The starting design was a 69-residue minibinder that lay with both of its helices against an RrF2 family transcriptional regulator from Eggerthellaceae.

Target sequence: MLINAAQDYALRMCCHLARHGGTASSKEISKATGAPRDYLIQLAQHLREAGIVEGMAGKHGGYRLAKAPWEVSVLAVMEAVYETGEARKLGAEAGYAERQALDVLDGITLLEAM

Starting binder sequence: EEEEESEEERLRREQREERERFLRILKERLEEQFEKVAKNTPDPREVQAIGDYLIDFYNRMVELAAAQQ

Predicted complex (target, then binder):
């Protein structure tokens, strides 16, 4: 199972948003997670495309969860930022043990991880 | 002069504390969910293989957190 910095930062960004409960700017999230702002903006684009976060424009803009924390799993966040031209879903051709392990991750929501 | 924490030092400490909290909670939730899977998986070799993947996942998360200091 392959985990990289994008997935780590995306998980921490989403957990921060879940604890925050509202809109957080990229600067705020960068301070909370330690991730560079430009990198967070790239991650947020992928998370938006997956329907996990939404962007808010304006003076008080930033990012917020698009779903309730109990509706977003750890696995869903990891899949959203899985970068390649390959299959977009982790475990698409995984063996039994890896698929079951991914199901364990899918059973953990942002509410439980926050 | 005393040891007043600078804003930068406070921010790094808060980031480190947040990472450590996240990893601790994640570990606890993985153990809970794995326990459920183990109860419903009759073959102990499959249980061990599933556990090995989850241990590898957690260890990788710890490595990434350490590298991002």
């Amino acid at each position: 199972m392959l985990i990289n910095a994008a997935q780590d930062y995306a998980l921490r960004m989403c957990c921060h948003l879940a604890r925050h409960g509202g809109t957080a700017s990229s600067k705020e999230i960068s301070k909370a997670t330690g991730a560079p702002r430009d990198y967070l903006i790239q991650l947020a684009q992928h998370l938006r495309e997956a329907g996990i976060v939404e962007g808010m424009a304006g003076k008080h803009g930033g990012y917020r969860l698009a779903k309730a924390p109990w509706e977003v799993s750890v696995l869903a966040v990891m899949e959203a930022v899985y970068e390649t031209g390959e299959a977009r879903k982790l475990g698409a051709e995984a063996g039994y043990a890896e698929r079951q392990a991914l199901d364990v991750l899918d059973g953990i929501t942002l509410l439980e991880a926050m | 002069e005393e040891e007043e924490e600078s804003e930068e030092e406070r921010l790094r400490r808060e980031q480190r504390e947040e990472r450590e909290r996240f990893l601790r909670i994640l570990k606890e939730r993985l153990e809970e969910q794995f326990e459920k899977v183990a109860k419903n998986t009759p073959d102990p070799r499959e249980v061990q293989a599933i556990g090995d993947y989850l241990i590898d996942f957690y260890n990788r998360m710890v490595e990434l957190a350490a590298a991002q200091q």

On binder helix 1, E18 formed a salt bridge with target R19, F22 rested against target L11 and C15, and L30, Q33 and V37 followed the target surface around V104 and I108. Helix 2 ran from target Y96 toward the target's N-terminal segment, with binder F57 among target M1, I3, M78 and L105. All structures and changes in binding described here came from computation, not from measurement. Each design was made from, and compared with, the best one so far, called the parent sequence.

Q68R, at the end of helix 2, was disfavored by the calculation. The glutamine had hydrogen-bonded to target D8 and R12 and leaned on Y9, whereas the arginine found no lasting partner. A longer, positively charged side chain may fit poorly beside target R12, even with an aspartate nearby.

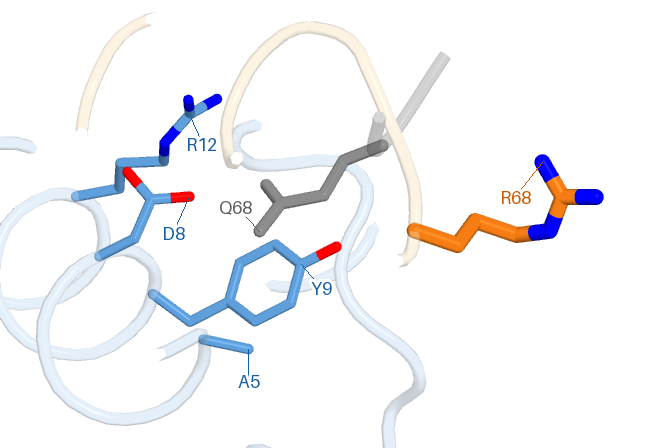
Q68R is shown with target A5, D8, Y9 and R12, with the old side chain gray, the new one orange and target residues blue. These views use one predicted model apiece and draw its polar contacts as dashes; the discussion ignores those that don't recur across predictions.

Y53F, which removed a hydroxyl from helix 2, ranked lower. The ring stayed against target E98 but exchanged A97 for M1 and A101, while binder R29 and Q33 lost hydrogen bonds to the target backbone. Tyrosine's polar tip may better suit the surroundings of the charged E98.

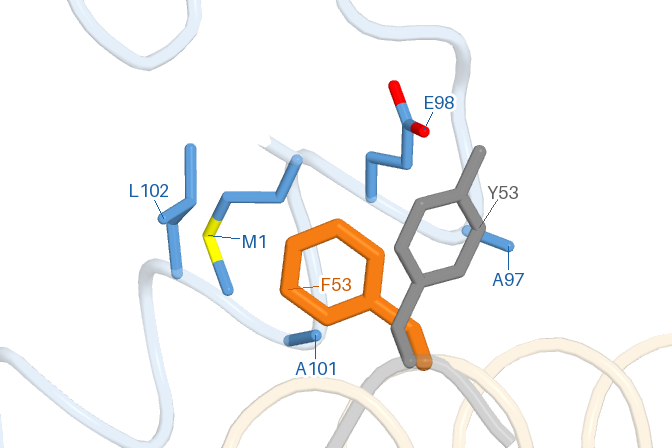
Y53F is shown with target M1, A97, E98, A101 and L102.

R60N, also on helix 2, gave a predicted gain and was carried forward. Like the arginine, the asparagine touched target I3 and hydrogen-bonded to its backbone, and binder M61 now reached I3 too. A short, neutral amide may make this bond with less loss of flexibility and let the helix settle closer.

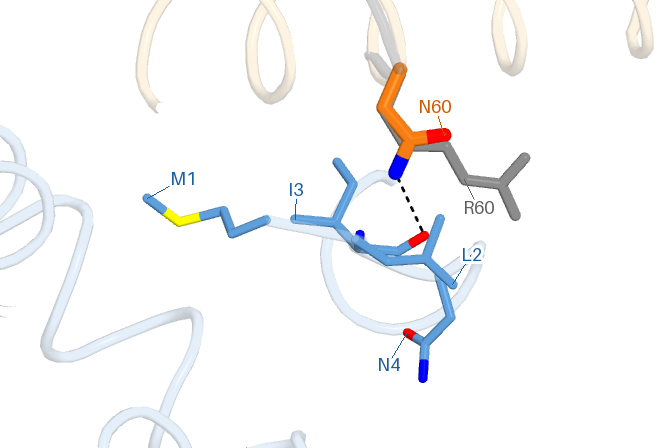
R60N is shown beside target M1, L2, I3 and N4.

E28R reversed a charge on helix 1 and was computed to be unfavorable. Neither side chain engaged the target consistently. Binder F22 lost contact with target R12, and binder V37 with target V104, but nothing at position 28 itself explained the result.

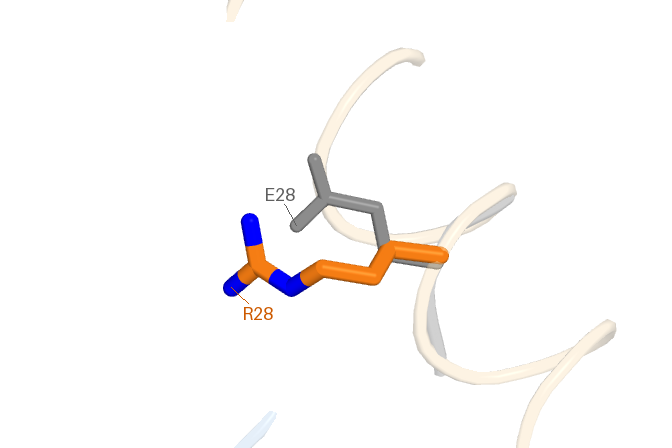
E28R is shown, with no target residue near enough to draw.

With Q68H, the design was less likely to bind, by the model. Histidine reproduced the glutamine's hydrogen bonds to target D8 and R12 and its contact with Y9, so the local interactions did not account for the difference. Farther away, binder F22 and V37 again parted from target R12 and V104, respectively.

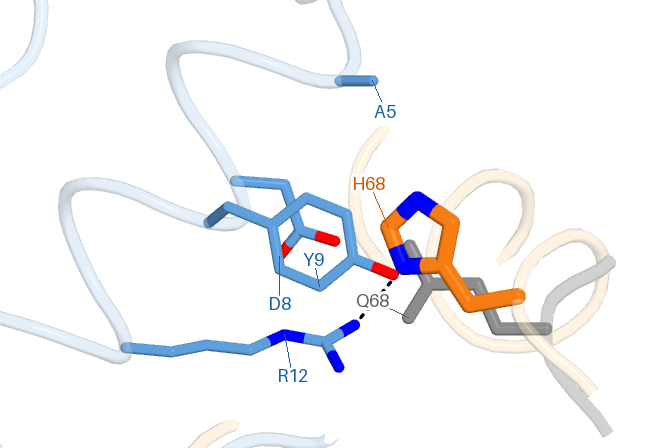
Q68H is shown with target A5, D8, Y9 and R12.

F34Y, on helix 1, produced a predicted loss. The phenylalanine had only grazed target V104, and the tyrosine made no persistent contact. Nearby, binder Q33 came away from target I108 and binder V37 from target V104, suggesting that the added hydroxyl disturbed the seating of this stretch of helix.

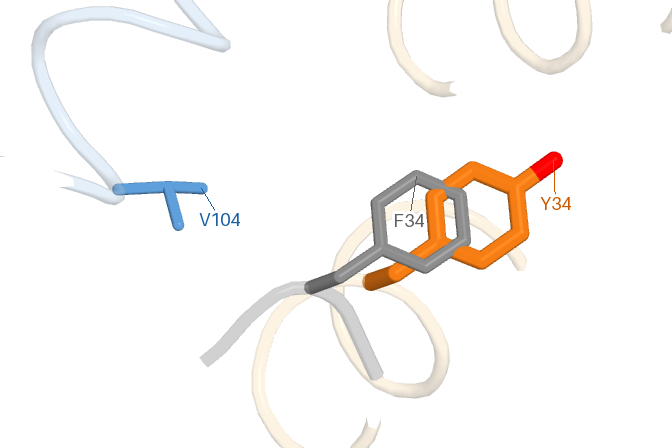
F34Y is shown near target V104.

Q68R, now in the parent sequence containing N60, ranked lower. This time the arginine lay against target Y9, but the hydrogen bonds to D8 and R12 were again absent. In neither background did it replace the polar interactions of glutamine, whose amide can both donate and accept hydrogen bonds.

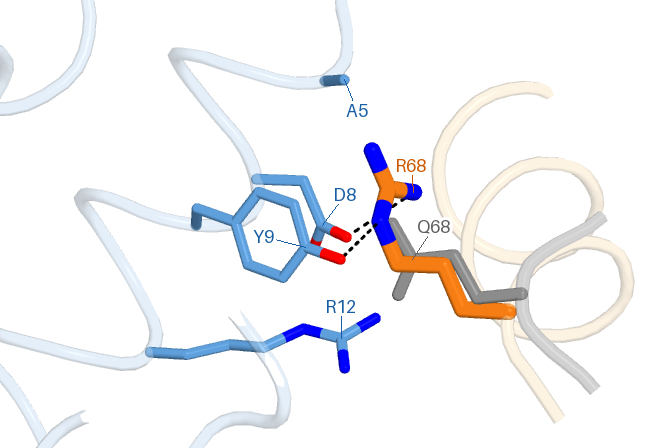
Q68R is shown among target A5, D8, Y9 and R12.

The charge reversal D56K, on helix 2, was disfavored. The aspartate had brushed target M1, and the lysine held no contact. Added positive charge near the target's amino terminus could be unwelcome, although so marginal a contact was thin evidence.

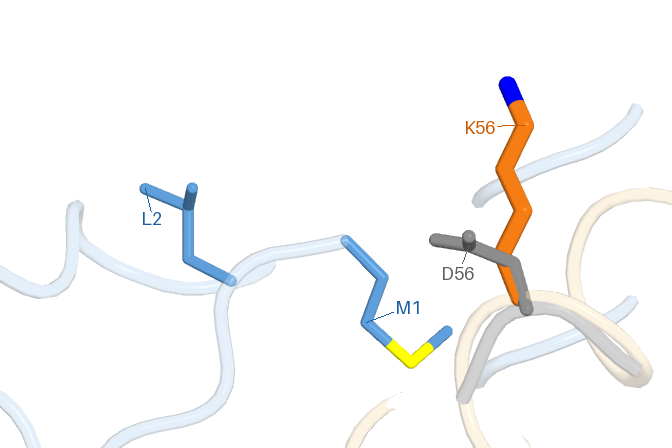
D56K is shown near target M1 and L2.

A design combining N60R, M61F and Q68N on helix 2 ranked far lower. The restored arginine lacked the backbone hydrogen bond to target I3, and F61 kept I3 while trading target D8 for L11. The shorter N68 still bonded to target D8 but reached neither R12 nor Y9. The missing hydrogen bonds were a plausible cause, though no single substitution could be blamed.

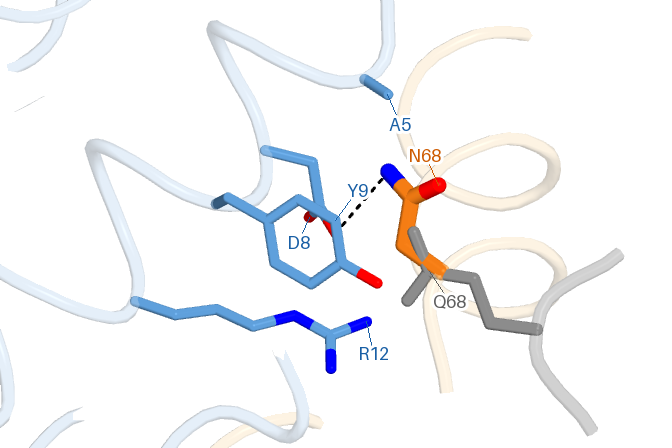
Q68N is shown with target A5, D8, Y9 and R12.

Together, L11K, F57Y and M61I brought a large predicted loss. In the parent sequence, binder L11 had touched target K31, F57 had occupied the nonpolar patch around target M78 and L105, and M61 had met target I3 and D8. The new design could not be placed reliably on the target, so its contacts were unknown. Lysine beside lysine, a hydroxyl in a nonpolar site and a β-branched residue in a helix could each have contributed.

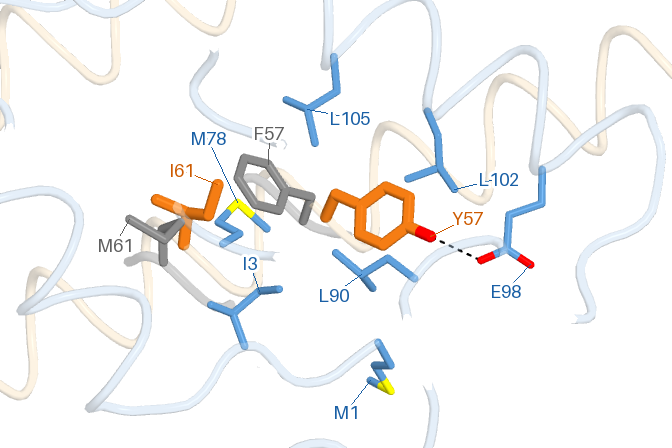
F57Y and M61I are shown with target residues including M1, I3, M78 and L105.

The combination of E18K, Q33N and F57L was computed to be strongly unfavorable. K18 gave up the salt bridge and scarcely reached target R19, whose charge it now shared. N33 retained target V104 but lost I108 and the backbone hydrogen bond to G107. L57 touched target L2, I3 and L105 but no longer M1 or M78. Any of these changes might have mattered, and a new hydrogen bond from binder Y53 to target E98 evidently did not offset them.

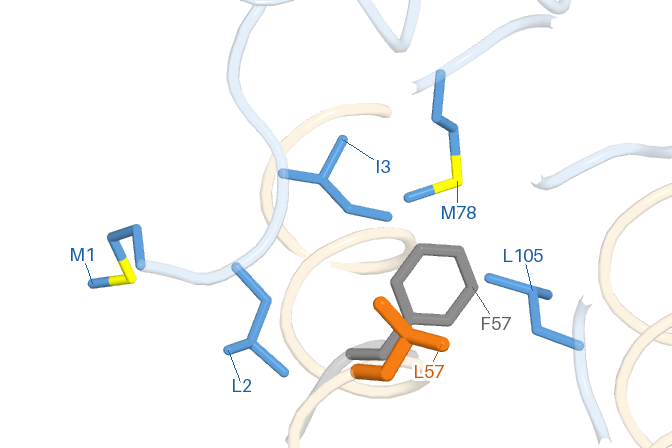
F57L is shown with target M1, L2, I3, M78 and L105.

V37E, late in helix 1, was favored by the calculation and entered the parent sequence. The valine had rested on target V104; the glutamate instead hydrogen-bonded to target Y96 and lay along Y96 and Q100. The binder shifted, bringing its F22 to target V74 and its R21 to the backbone of target M114, while its Q15 lost a hydrogen bond to target K31. Reaching a polar partner, and the reseating that came with it, probably underlay the predicted gain.

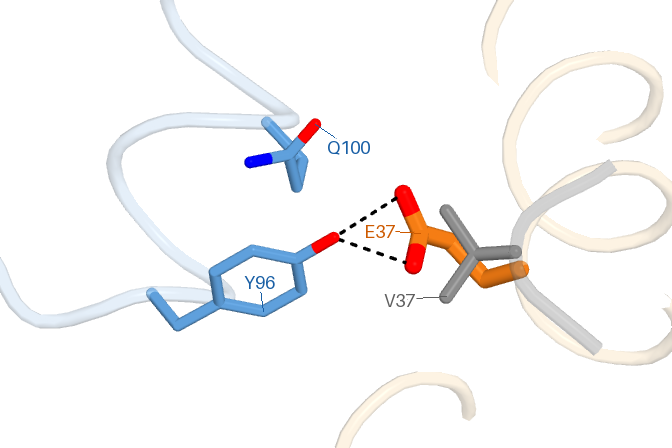
V37E is shown with target Y96 and Q100, with the old binder laid onto the new pose.

F22R, in the middle of helix 1, made the design far less likely to bind, by the model. The ring had been nestled among target L11, V74, L105, I108 and A113. The arginine left that hydrophobic pocket, touching target M114 and approaching the like charge of target R19, and the binder adopted a different pose. The phenylalanine thus appeared to be an anchor that a charged group could not replace.

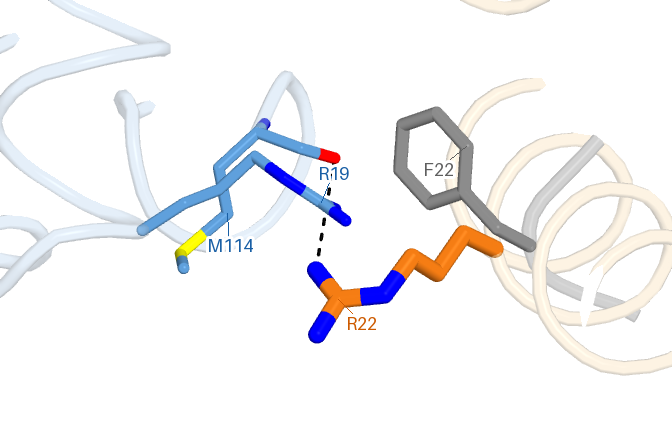
F22R is shown with target R19 and M114, with the old binder superimposed on the new pose.

One helical turn earlier, E18L was strongly disfavored. The glutamate had paired with target R19 and touched M114, whereas the leucine turned toward target R12 and C15. Binder F22 also lost contact with target L11. As with the design containing E18K, the result was consistent with a need for negative charge opposite target R19.

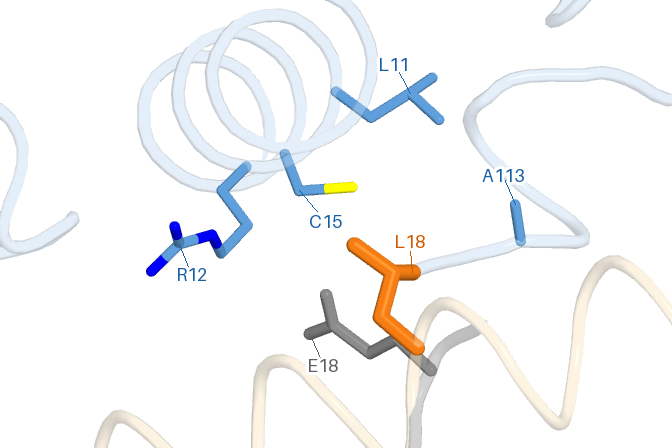
E18L is shown with target L11, R12, C15 and A113, with the old binder overlaid on the new pose.

L30F, on helix 1, left the ranking essentially unchanged and was not kept. Both side chains lay against target A101 and V104, and contacts elsewhere were both gained and lost. This nonpolar surface seemed to accept a larger residue without rewarding it.

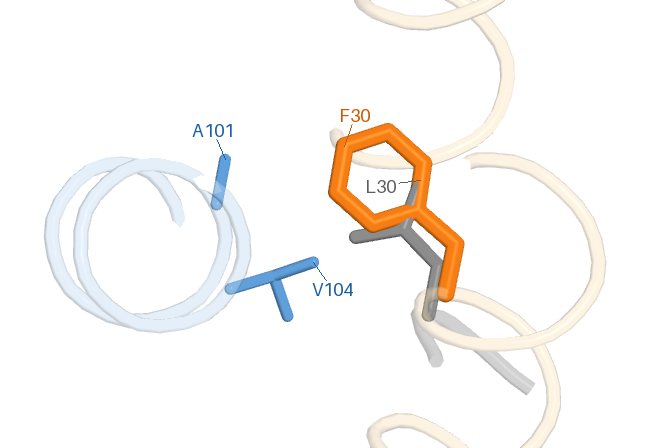
L30F is shown against target A101 and V104.

L54E, on helix 2, led to a predicted loss. The leucine had covered target A101, but the glutamate made no stable contact. An alanine methyl group offers a carboxylate nothing in return for shedding water, which may explain why added contacts from binder Y53, F57 and Q68 did not compensate.

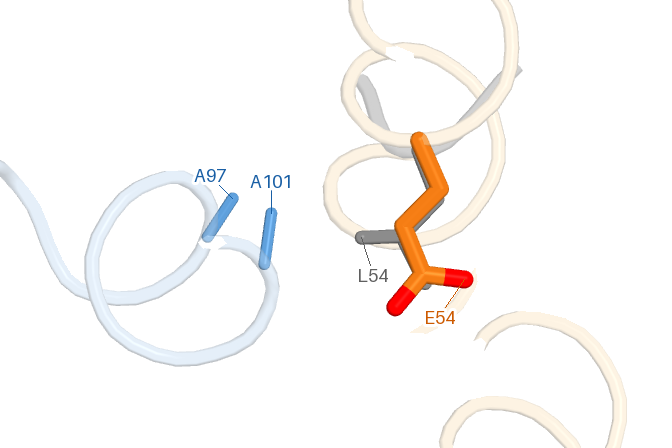
L54E is shown near target A97 and A101.

E37N was computed to be about neutral, and the parent sequence retained E37. The asparagine preserved the hydrogen bond to target Y96 and added one to Q100, while binder Q68 lost its bond to target Y9. Hydrogen bonding therefore seemed to matter more than negative charge at position 37.

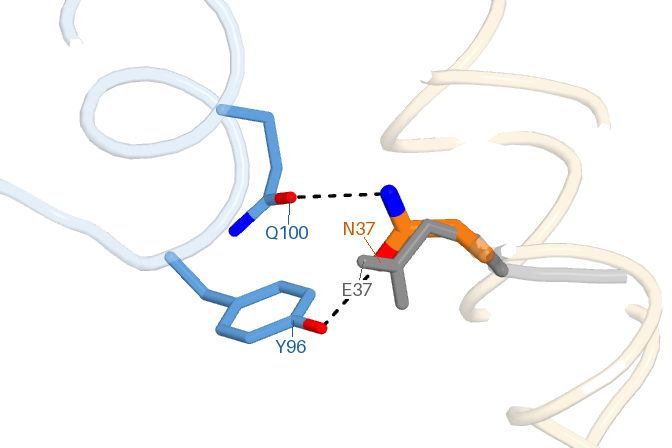
E37N is shown with target Y96 and Q100.

L54F, M61F and A65M, made together along helix 2, ranked higher and were all kept. F54 extended from target A101 to Q100, and F61 from target I3 to M78 and L105. M65 lay against target D8, where the alanine had made a backbone hydrogen bond to target R12. Binder Y53 also gained a hydrogen bond to target E98, and binder F57 reached target L102. Larger side chains may have filled the interface more completely, although their separate effects were unresolved; M61F had also been part of a strongly disfavored combination.

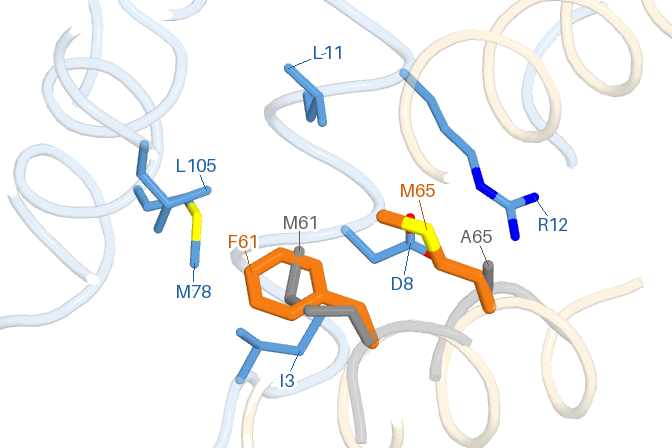
M61F and A65M are shown with target I3, D8, L11, R12, M78 and L105.

This design, carrying V37E, L54F, R60N, M61F and A65M, was the best overall. It ranked far above the starting design, and its interface was predicted with confidence.

Final binder sequence: EEEEESEEERLRREQREERERFLRILKERLEEQFEKEAKNTPDPREVQAIGDYFIDFYNNFVELMAAQQ

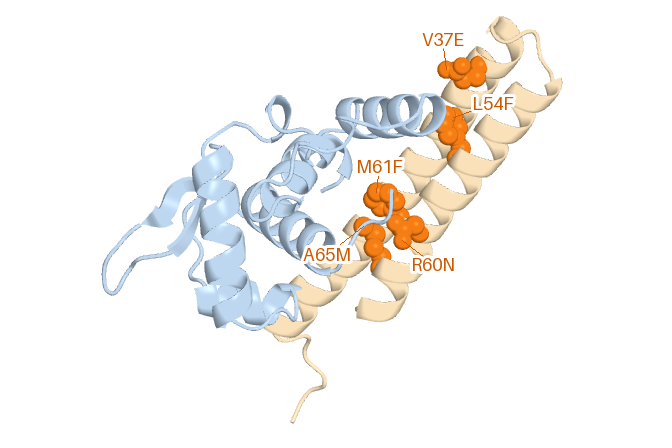
The whole final complex is shown with the target pale blue, the binder pale orange and side chains that differ from the start as orange spheres.

Against this target, the predictions favored a hydrophobic center bordered by specific polar contacts. In the center, binder F22 sat among target V74, L105, I108 and A113, while F54, F57 and F61 covered the surface from target A101 to M78 and I3; position 30 accepted leucine or phenylalanine. Around it, the calculation preferred an acid at 18 facing target R19, a hydrogen-bonding residue at 37 for target Y96, tyrosine at 53 beside target E98, asparagine at 60 for the backbone of target I3, and glutamine at 68 near target D8 and R12. It disfavored charge at the nonpolar positions 22 and 54, removal of the acid at 18, every replacement tried at 68, tyrosine at 34 and charge reversals at 28 and 56. Designs that replaced F57 also ranked far lower, though always with other substitutions present.